# Design review: a minibinder against an ester cyclase

The target is an ester cyclase from the Terrabacteria group.

Target sequence: MSTDDNKRVVSEFVRRCQDQHDLGFADEVFHPRFVNHYRPEGRVIPSGERPASGFQAFYGQLLRAFPDARMEIDEQIAEGDLVSTRKTLRGTHRGELWGLAPTGNTVEFEFIDIFRVADGMLIEHWTSMDLGALKSQLQTPRP

Starting binder, the first template: MKEIMEKLSKLNKEEREKAIDILYDLLEYLFKNINKQDKKEKENFYKMIDQAYALIGFLKFQD

This is the structural model for those sequences.
């Protein structure tokens, strides 16, 4: 597939799942051998019977905390089978997040991730989430 | 879960990183073994996966 095709696979995932909250769509686009990387080396999380279930569990937590979340792609670049996406989540803190009761604050924080695309599907993932920005915004009263 | 999080909030940075590593070990085990489980146990595995992600998020959020 072309790099434009690979970008389209990733941008459609972001639009459908992360922006429109259609988490079930992830079951159509996560490769059966999907793995997610955490810690730079040495550990990958393999797929279970539903390769998208890890994403659905994690992002579901964010959607419960920010039910009005929107995800906007700021930049996307691709080379070979890799697609890097810089994207911003915007929402209102209306549900519990990792032990923190809802504050009512609006949030705006960035992810930068890399997906590998194979067979028109997402097969590997690396991410960095700006937790510092999120934490700062939830600790500061709304102006 | 609130009581557990309150106790975990008292960990220093090194202890939090070790706890996060243990939770990732748990996630790896759960994902590797979920296909072997019957329907009732698969539901338990998904519950544990959700709880593990919540605790990891909590621990990372303490920094």
């Amino acid at each position: 597939m072309s790099t434009d095709d690979n970008k389209r696979v990733v941008s459609e995932f972001v639009r459908r799942c992360q922006d429109q909250h259609d988490l079930g769509f992830a079951d159509e686009v996560f490769h059966p051998r999907f793995v997610n990387h955490y810690r730079p080396e040495g550990r990958v999380i393999p797929s279970g019977e539903r390769p998208a279930s890890g994403f659905q569990a994690f992002y579901g937590q964010l959607l419960r905390a920010f039910p009005d979340a929107r995800m906007e792609i700021d930049e996307q670049i691709a080379e070979g089978d890799l697609v890097s996406t810089r994207k911003t989540l915007r929402g209102t803190h209306r549900g519990e997040l990792w032990g923190l009761a809802p504050t009512g604050n609006t949030v705006e924080f960035e992810f930068i991730d890399i997906f590998r695309v194979a067979d028109g599907m997402l097969i590997e993932h690396w991410t960095s989430m700006d937790l510092g920005a999120l934490k700062s915004q939830l600790q500061t009263p709304r102006p | 879960m609130k009581e557990i999080m309150e106790k975990l909030s008292k960990l220093n940075k090194e202890e939090r990183e070790k706890a996060i590593d243990i939770l990732y070990d748990l996630l790896e085990y759960l994902f590797k073994n979920i296909n072997k489980q019957d329907k009732k146990e698969k539901e338990n595995f998904y519950k544990m996966i959700d709880q593990a992600y919540a605790l990891i998020g909590f621990l990372k959020f303490q920094d």

Every structure and binding outcome here comes from prediction, not measurement.

## 1. L to Y at position 27

Binder L27, in helix 2, only grazes target I45. The predicted verdict on tyrosine is that binding worsens. Y27 packs against target Y38 and I45 and hydrogen-bonds to Y38, while binder D21 gains a salt bridge to target R43. However, binder Y53 and K60 lose their packing with target A57 and L131, so the ring may lever helix 3 away.

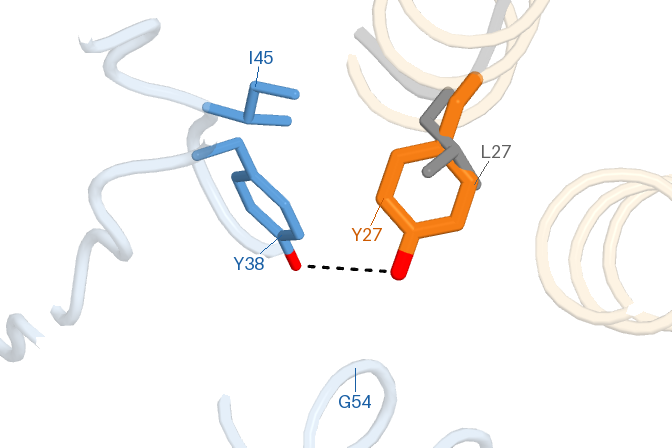
L to Y at position 27 beside target Y38, I45 and G54, with the old side chain gray, the new one orange and target residues blue. Each close-up shows one of several predicted models, with close polar atoms joined by dashes; the discussion ignores those that don't recur across predictions.

## 2. D to S at position 50

Binder D50, in helix 3, hydrogen-bonds to target Q61 and forms a salt bridge with R64. With serine, interaction with the target is expected to be essentially unaffected, and the template stays. S50 merely brushes target A57, suggesting that the lost polar bonds contribute little overall.

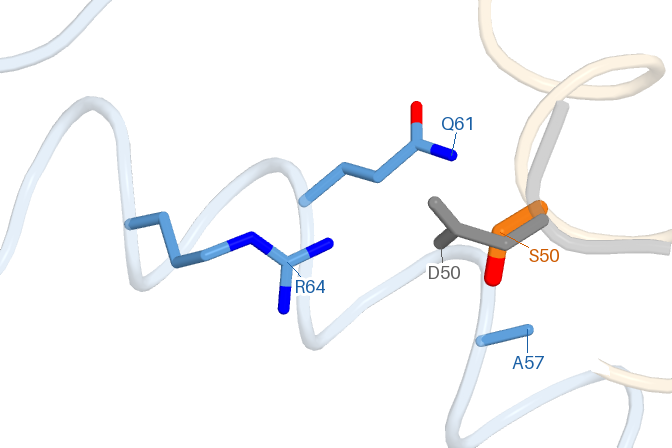
D to S at position 50, with target A57, Q61 and R64.

## 3. Y to Q at position 24, F to R at 31, D to N at 50

Binder Y24 rests against target Y38, binder F31 against target I45, P46 and G54, and binder D50 pairs with target Q61 and R64. Modelled in complex, this variant seems a far weaker binder. Its placement is too uncertain to assign contacts. Losing aromatic packing is a plausible cause, though none of these mutations is tested alone.

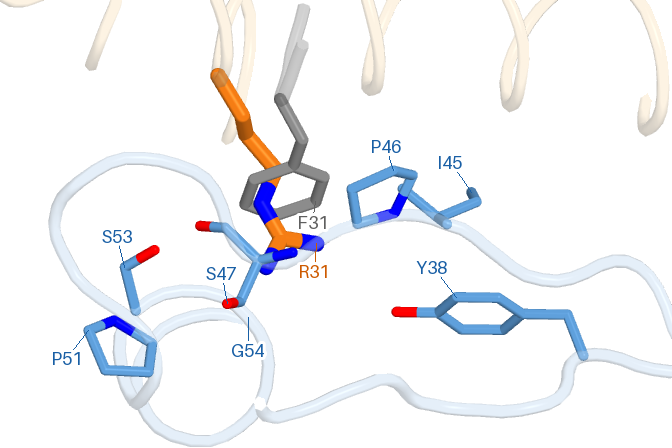
F to R at position 31, near target I45, P46 and G54.

## 4. F to W at position 61

Binder F61, in helix 3, sits among target W98, L100, L134, K135 and L138. The sequence containing tryptophan is predicted to bind more loosely. W61 keeps those neighbours and the backbone hydrogen bond to target K135. Elsewhere, binder Y24 gains packing with target I45, and binder D50 loses a hydrogen bond to target Q61. The bigger ring may shift how the binder sits.

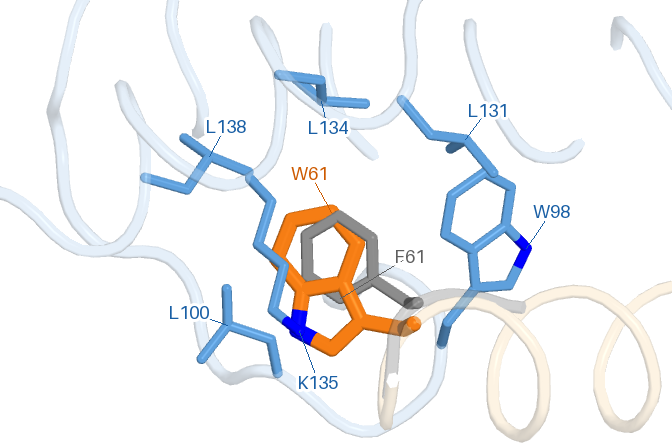
F to W at position 61, among target W98, L100, L134, K135 and L138.

## 5. G to K at position 57

Binder G57, in helix 3, lies just within reach of target W98. Of the template and the lysine variant, the better predicted binder is the template. The variant has no reliable docking position, perhaps because a long, charged side chain fits poorly beside the target's aromatic surface.

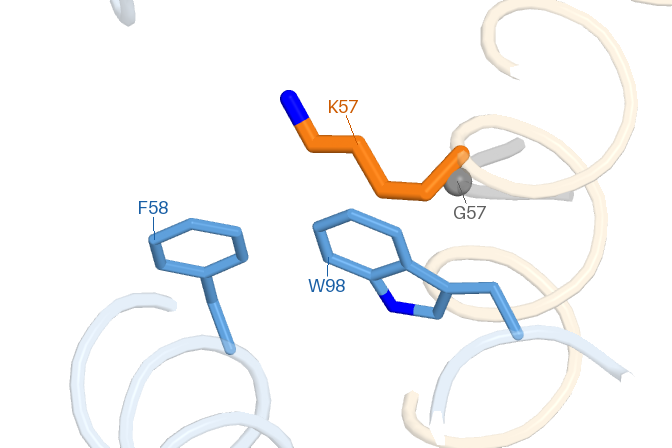
G to K at position 57, with target F58 and W98.

## 6. E to D at position 17

Binder E17, in helix 2, makes marginal contact with target R39. The mutation is computed to be about affinity-neutral and is not kept. The shorter D17 has no persistent partner, but there is probably little to lose here.

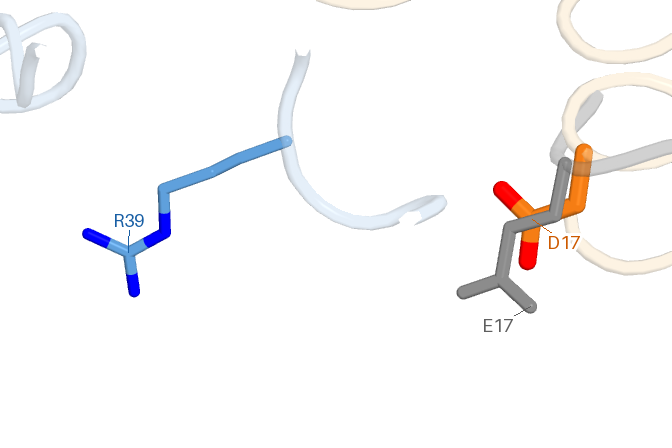
E to D at position 17, with target R39.

## 7. F to R at position 61

Binder F61 occupies the largely hydrophobic patch around target W98, L100 and L134. For arginine, the predicted binding verdict is much worse. No dependable bound arrangement emerges. Placing a charge among nonpolar groups, close to the positive target K135, is likely costly.

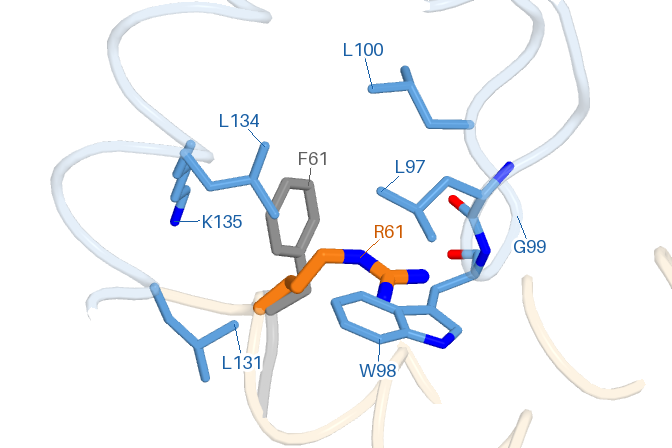
F to R at position 61, overlaid on the template's pose, near target W98, L100, L134 and K135.

## 8. Y to K at position 24, K to R at 42, Y to N at 53

Binder Y24 touches target Y38, binder K42 forms a salt bridge with target E49, and binder Y53 covers target G54 and A57. With these mutations, interaction is expected to be strongly disfavoured. The modelled complex is too doubtful to show new contacts. Arginine preserves the charge, so the missing rings are the likelier cause, but the effects cannot be separated.

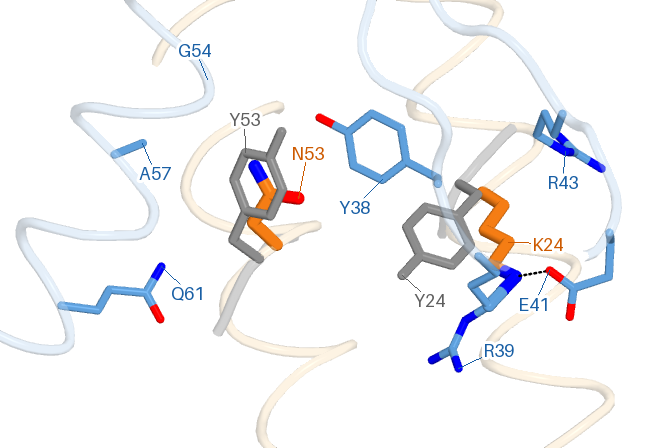
Y to K at position 24 and Y to N at 53, near target Y38, R39, G54 and A57.

## 9. M to V at position 5, K to S at 42, G to I at 57

Binder M5, in helix 1, lies against target W98 and G99, binder K42 pairs with target E49, and binder G57 skims target W98. In the modelled complex, this design appears a much weaker binder. It finds no convincing position on the target. Crowding at 57, a lost salt bridge and reduced packing at 5 could each contribute.

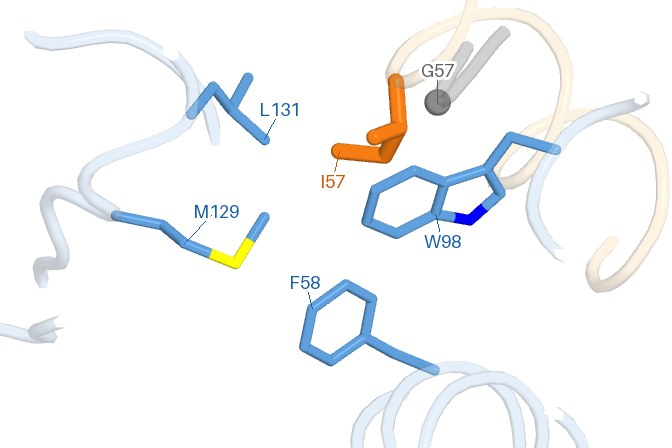
G to I at position 57, with target F58, W98, M129 and L131.

## 10. F to L at position 61

Binder F61 contacts target W98, K135 and the nearby leucines. The sequence containing leucine is predicted to bind more tightly, and becomes the template. L61 retains packing with target W98 and K135 and the backbone hydrogen bond, but gives up target L100, L134 and L138. Set beside tryptophan and arginine, this suggests that a compact, nonpolar fit matters more than broad contact.

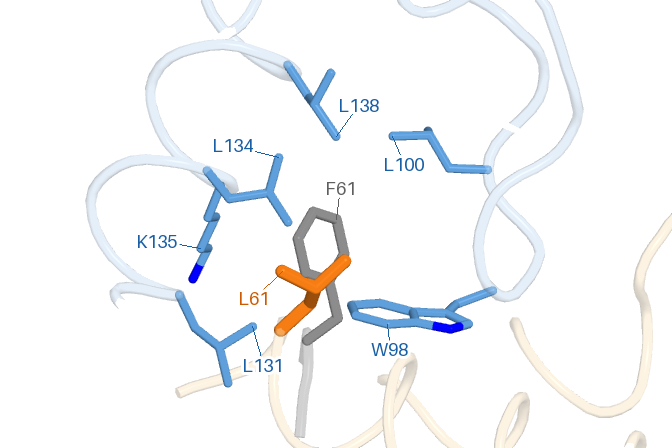
F to L at position 61, among target W98, L100, L134, K135 and L138.

## 11. N to D at position 35

Binder N35, in helix 2, touches target E49 and hydrogen-bonds to its backbone. Between the template and the aspartate variant, the better predicted binder is the variant, which is carried forward. D35 keeps those contacts and adds packing with target G48. A closer fit to this loop may outweigh the like charge of target E49, although the contacts do not settle the reason.

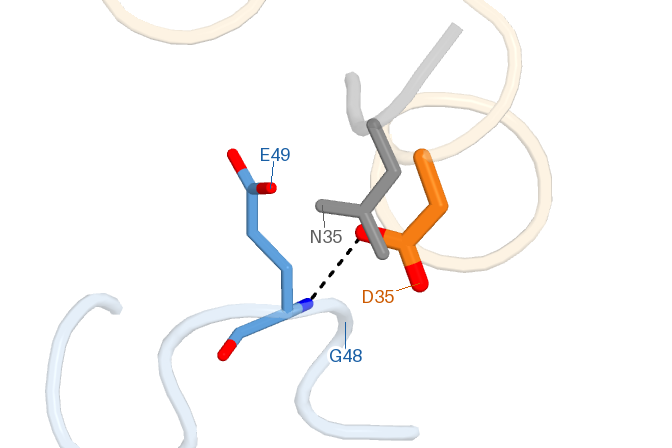
N to D at position 35, with target G48 and E49.

## 12. K to A at position 7

Binder K7, in helix 1, has no lasting contact with the target. Prediction marks the mutation as roughly affinity-neutral, so the template keeps lysine. A7 is equally disengaged, which probably explains the tolerance, and new packing between binder Y24 and target R43 brings no evident benefit.

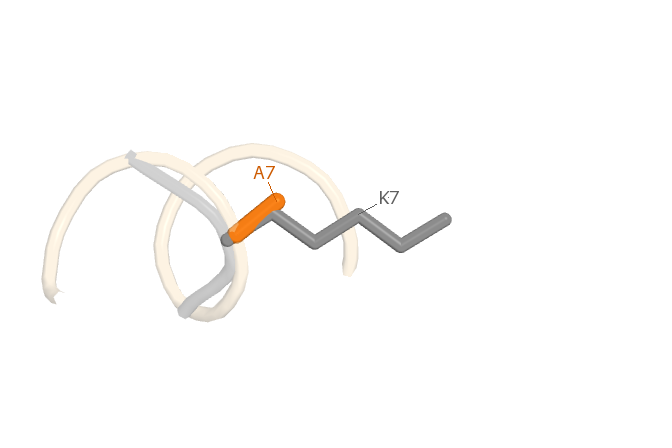
K to A at position 7, with no target residue near enough to draw.

## 13. Q to E at position 62

Binder Q62, in helix 3, has a backbone hydrogen bond with target K135. The computed verdict on glutamate is weaker binding. That bond survives, while distant contacts rearrange: binder Y24 trades target I45 for R43, binder Y53 gains target Y38, and binder F31 loses target P46. Nothing at the mutated site clearly explains the result.

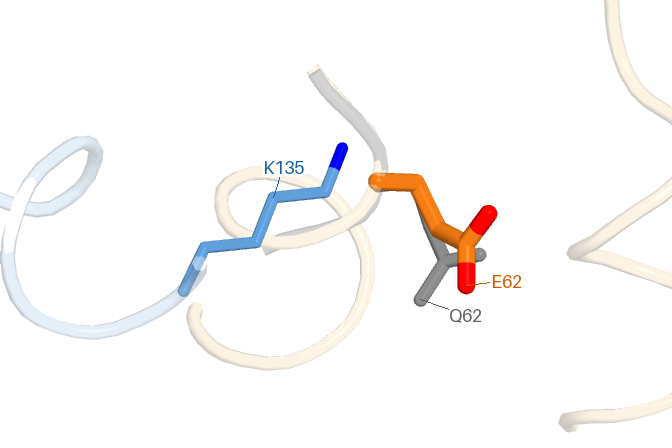
Q to E at position 62, with target K135.

## 14. F to W at position 31

Binder F31, in helix 2, nestles against target I45, P46 and G54. With tryptophan, interaction is predicted to be disfavoured. W31 spreads across target P46, S47, G48, S53, G54 and A57 but leaves I45. Binder A54 gains target W98, while binder Y53 loses target G54. The larger ring may disturb a fit that phenylalanine already satisfies.

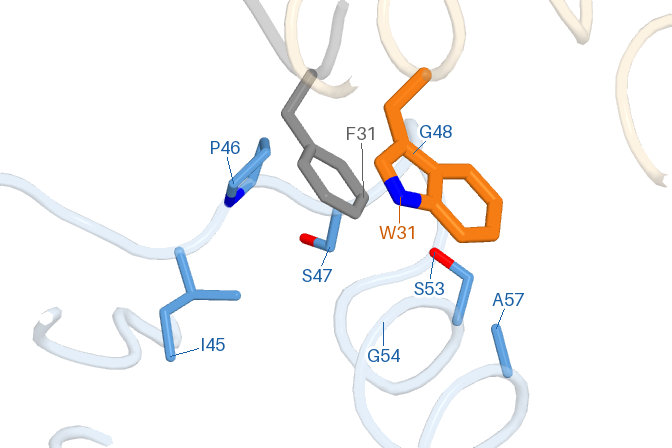
F to W at position 31, near target I45, P46, G48, S53 and G54.

## 15. D to E at position 25, D to Y at 35, A to Y at 54

Binder D25 forms a salt bridge with target R43, binder D35 meets target G48 and E49, and binder A54, in helix 3, scarcely reaches target Q61 and W98. Modelled with the target, this variant seems a stronger binder, and all its mutations enter the template.

Binder Y54 packs against target E96 and W98 and hydrogen-bonds to E96 and the G99 backbone. Binder E25 only grazes target Y38 and R43, and binder Y35 has no stable contact. Elsewhere, binder F31 and I34 gain target G48, binder Y46 hydrogen-bonds to target E49, and binder M5 leaves target W98 and G99. Filling space at position 54 is a plausible benefit, but no design isolates it.

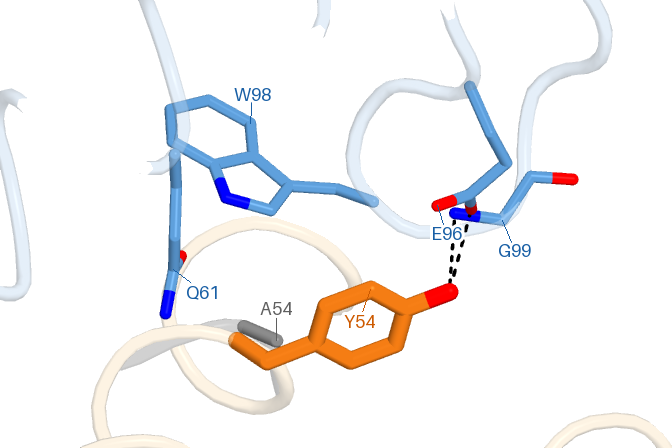
A to Y at position 54, with target Q61, E96, W98 and G99.

## 16. D to Y at position 21, G to L at 57, L to W at 61

Binder D21 forms a salt bridge with target R39, binder G57 lightly touches target W98, and binder L61 rests against target W98 and K135. The sequence containing these mutations is predicted to bind far more loosely. Binder Y21 loses the bridge and just brushes target R43, binder L57 presses against target F58 and W98, and binder W61 adds target L134 and L138. Binder Y24 and Y46 gain packing, but binder E28 loses its hydrogen bond to target Y38, and binder I34 and K60 leave target G48 and L131. Added bulk and the lost charge pair may together unseat the binder.

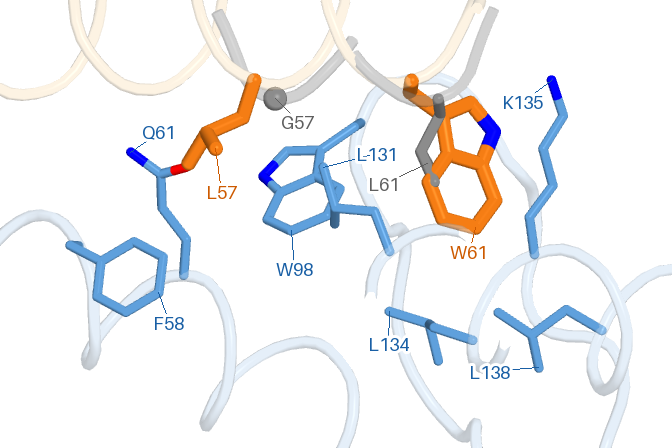
L to W at position 61 and G to L at 57, near target F58, W98, L134, K135 and L138.

## The resulting binder

Design 15 is the best overall, with a confidently modelled interface and far better predicted binding than the start. It carries D to E at position 25, N to Y at 35, A to Y at 54 and F to L at 61.

Final sequence: MKEIMEKLSKLNKEEREKAIDILYELLEYLFKNIYKQDKKEKENFYKMIDQAYYLIGFLKLQD

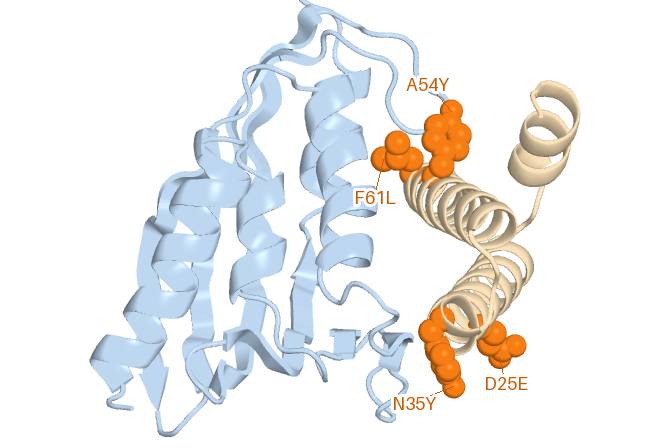
The final complex, with the target pale blue, the binder pale orange and side chains that differ from the start as orange spheres.

## What this target wants

The predictions favor an interface carried by binder helices 2 and 3. Aromatic residues at binder positions 24, 31 and 53 cover target Y38, I45, P46, G54 and A57, with phenylalanine preferred to tryptophan at 31. Around target W98, the favored binder combines L61, F58, the tiny G57 and Y54, although Y54 is supported only as part of a combined change.

Binder D21, E28, K42 and D50 form salt bridges with target R39, R43, E49 and R64, respectively. Serine is tolerated at binder position 50, however, as are the substitutions at 7 and 17.

The predictions argue against tryptophan or arginine at binder position 61, tyrosine at 27, glutamate at 62, large side chains at 57 and replacing several interface aromatics with polar residues. Extra contacts alone are a poor guide, since bulkier residues often gain neighbours while the binder loses others elsewhere.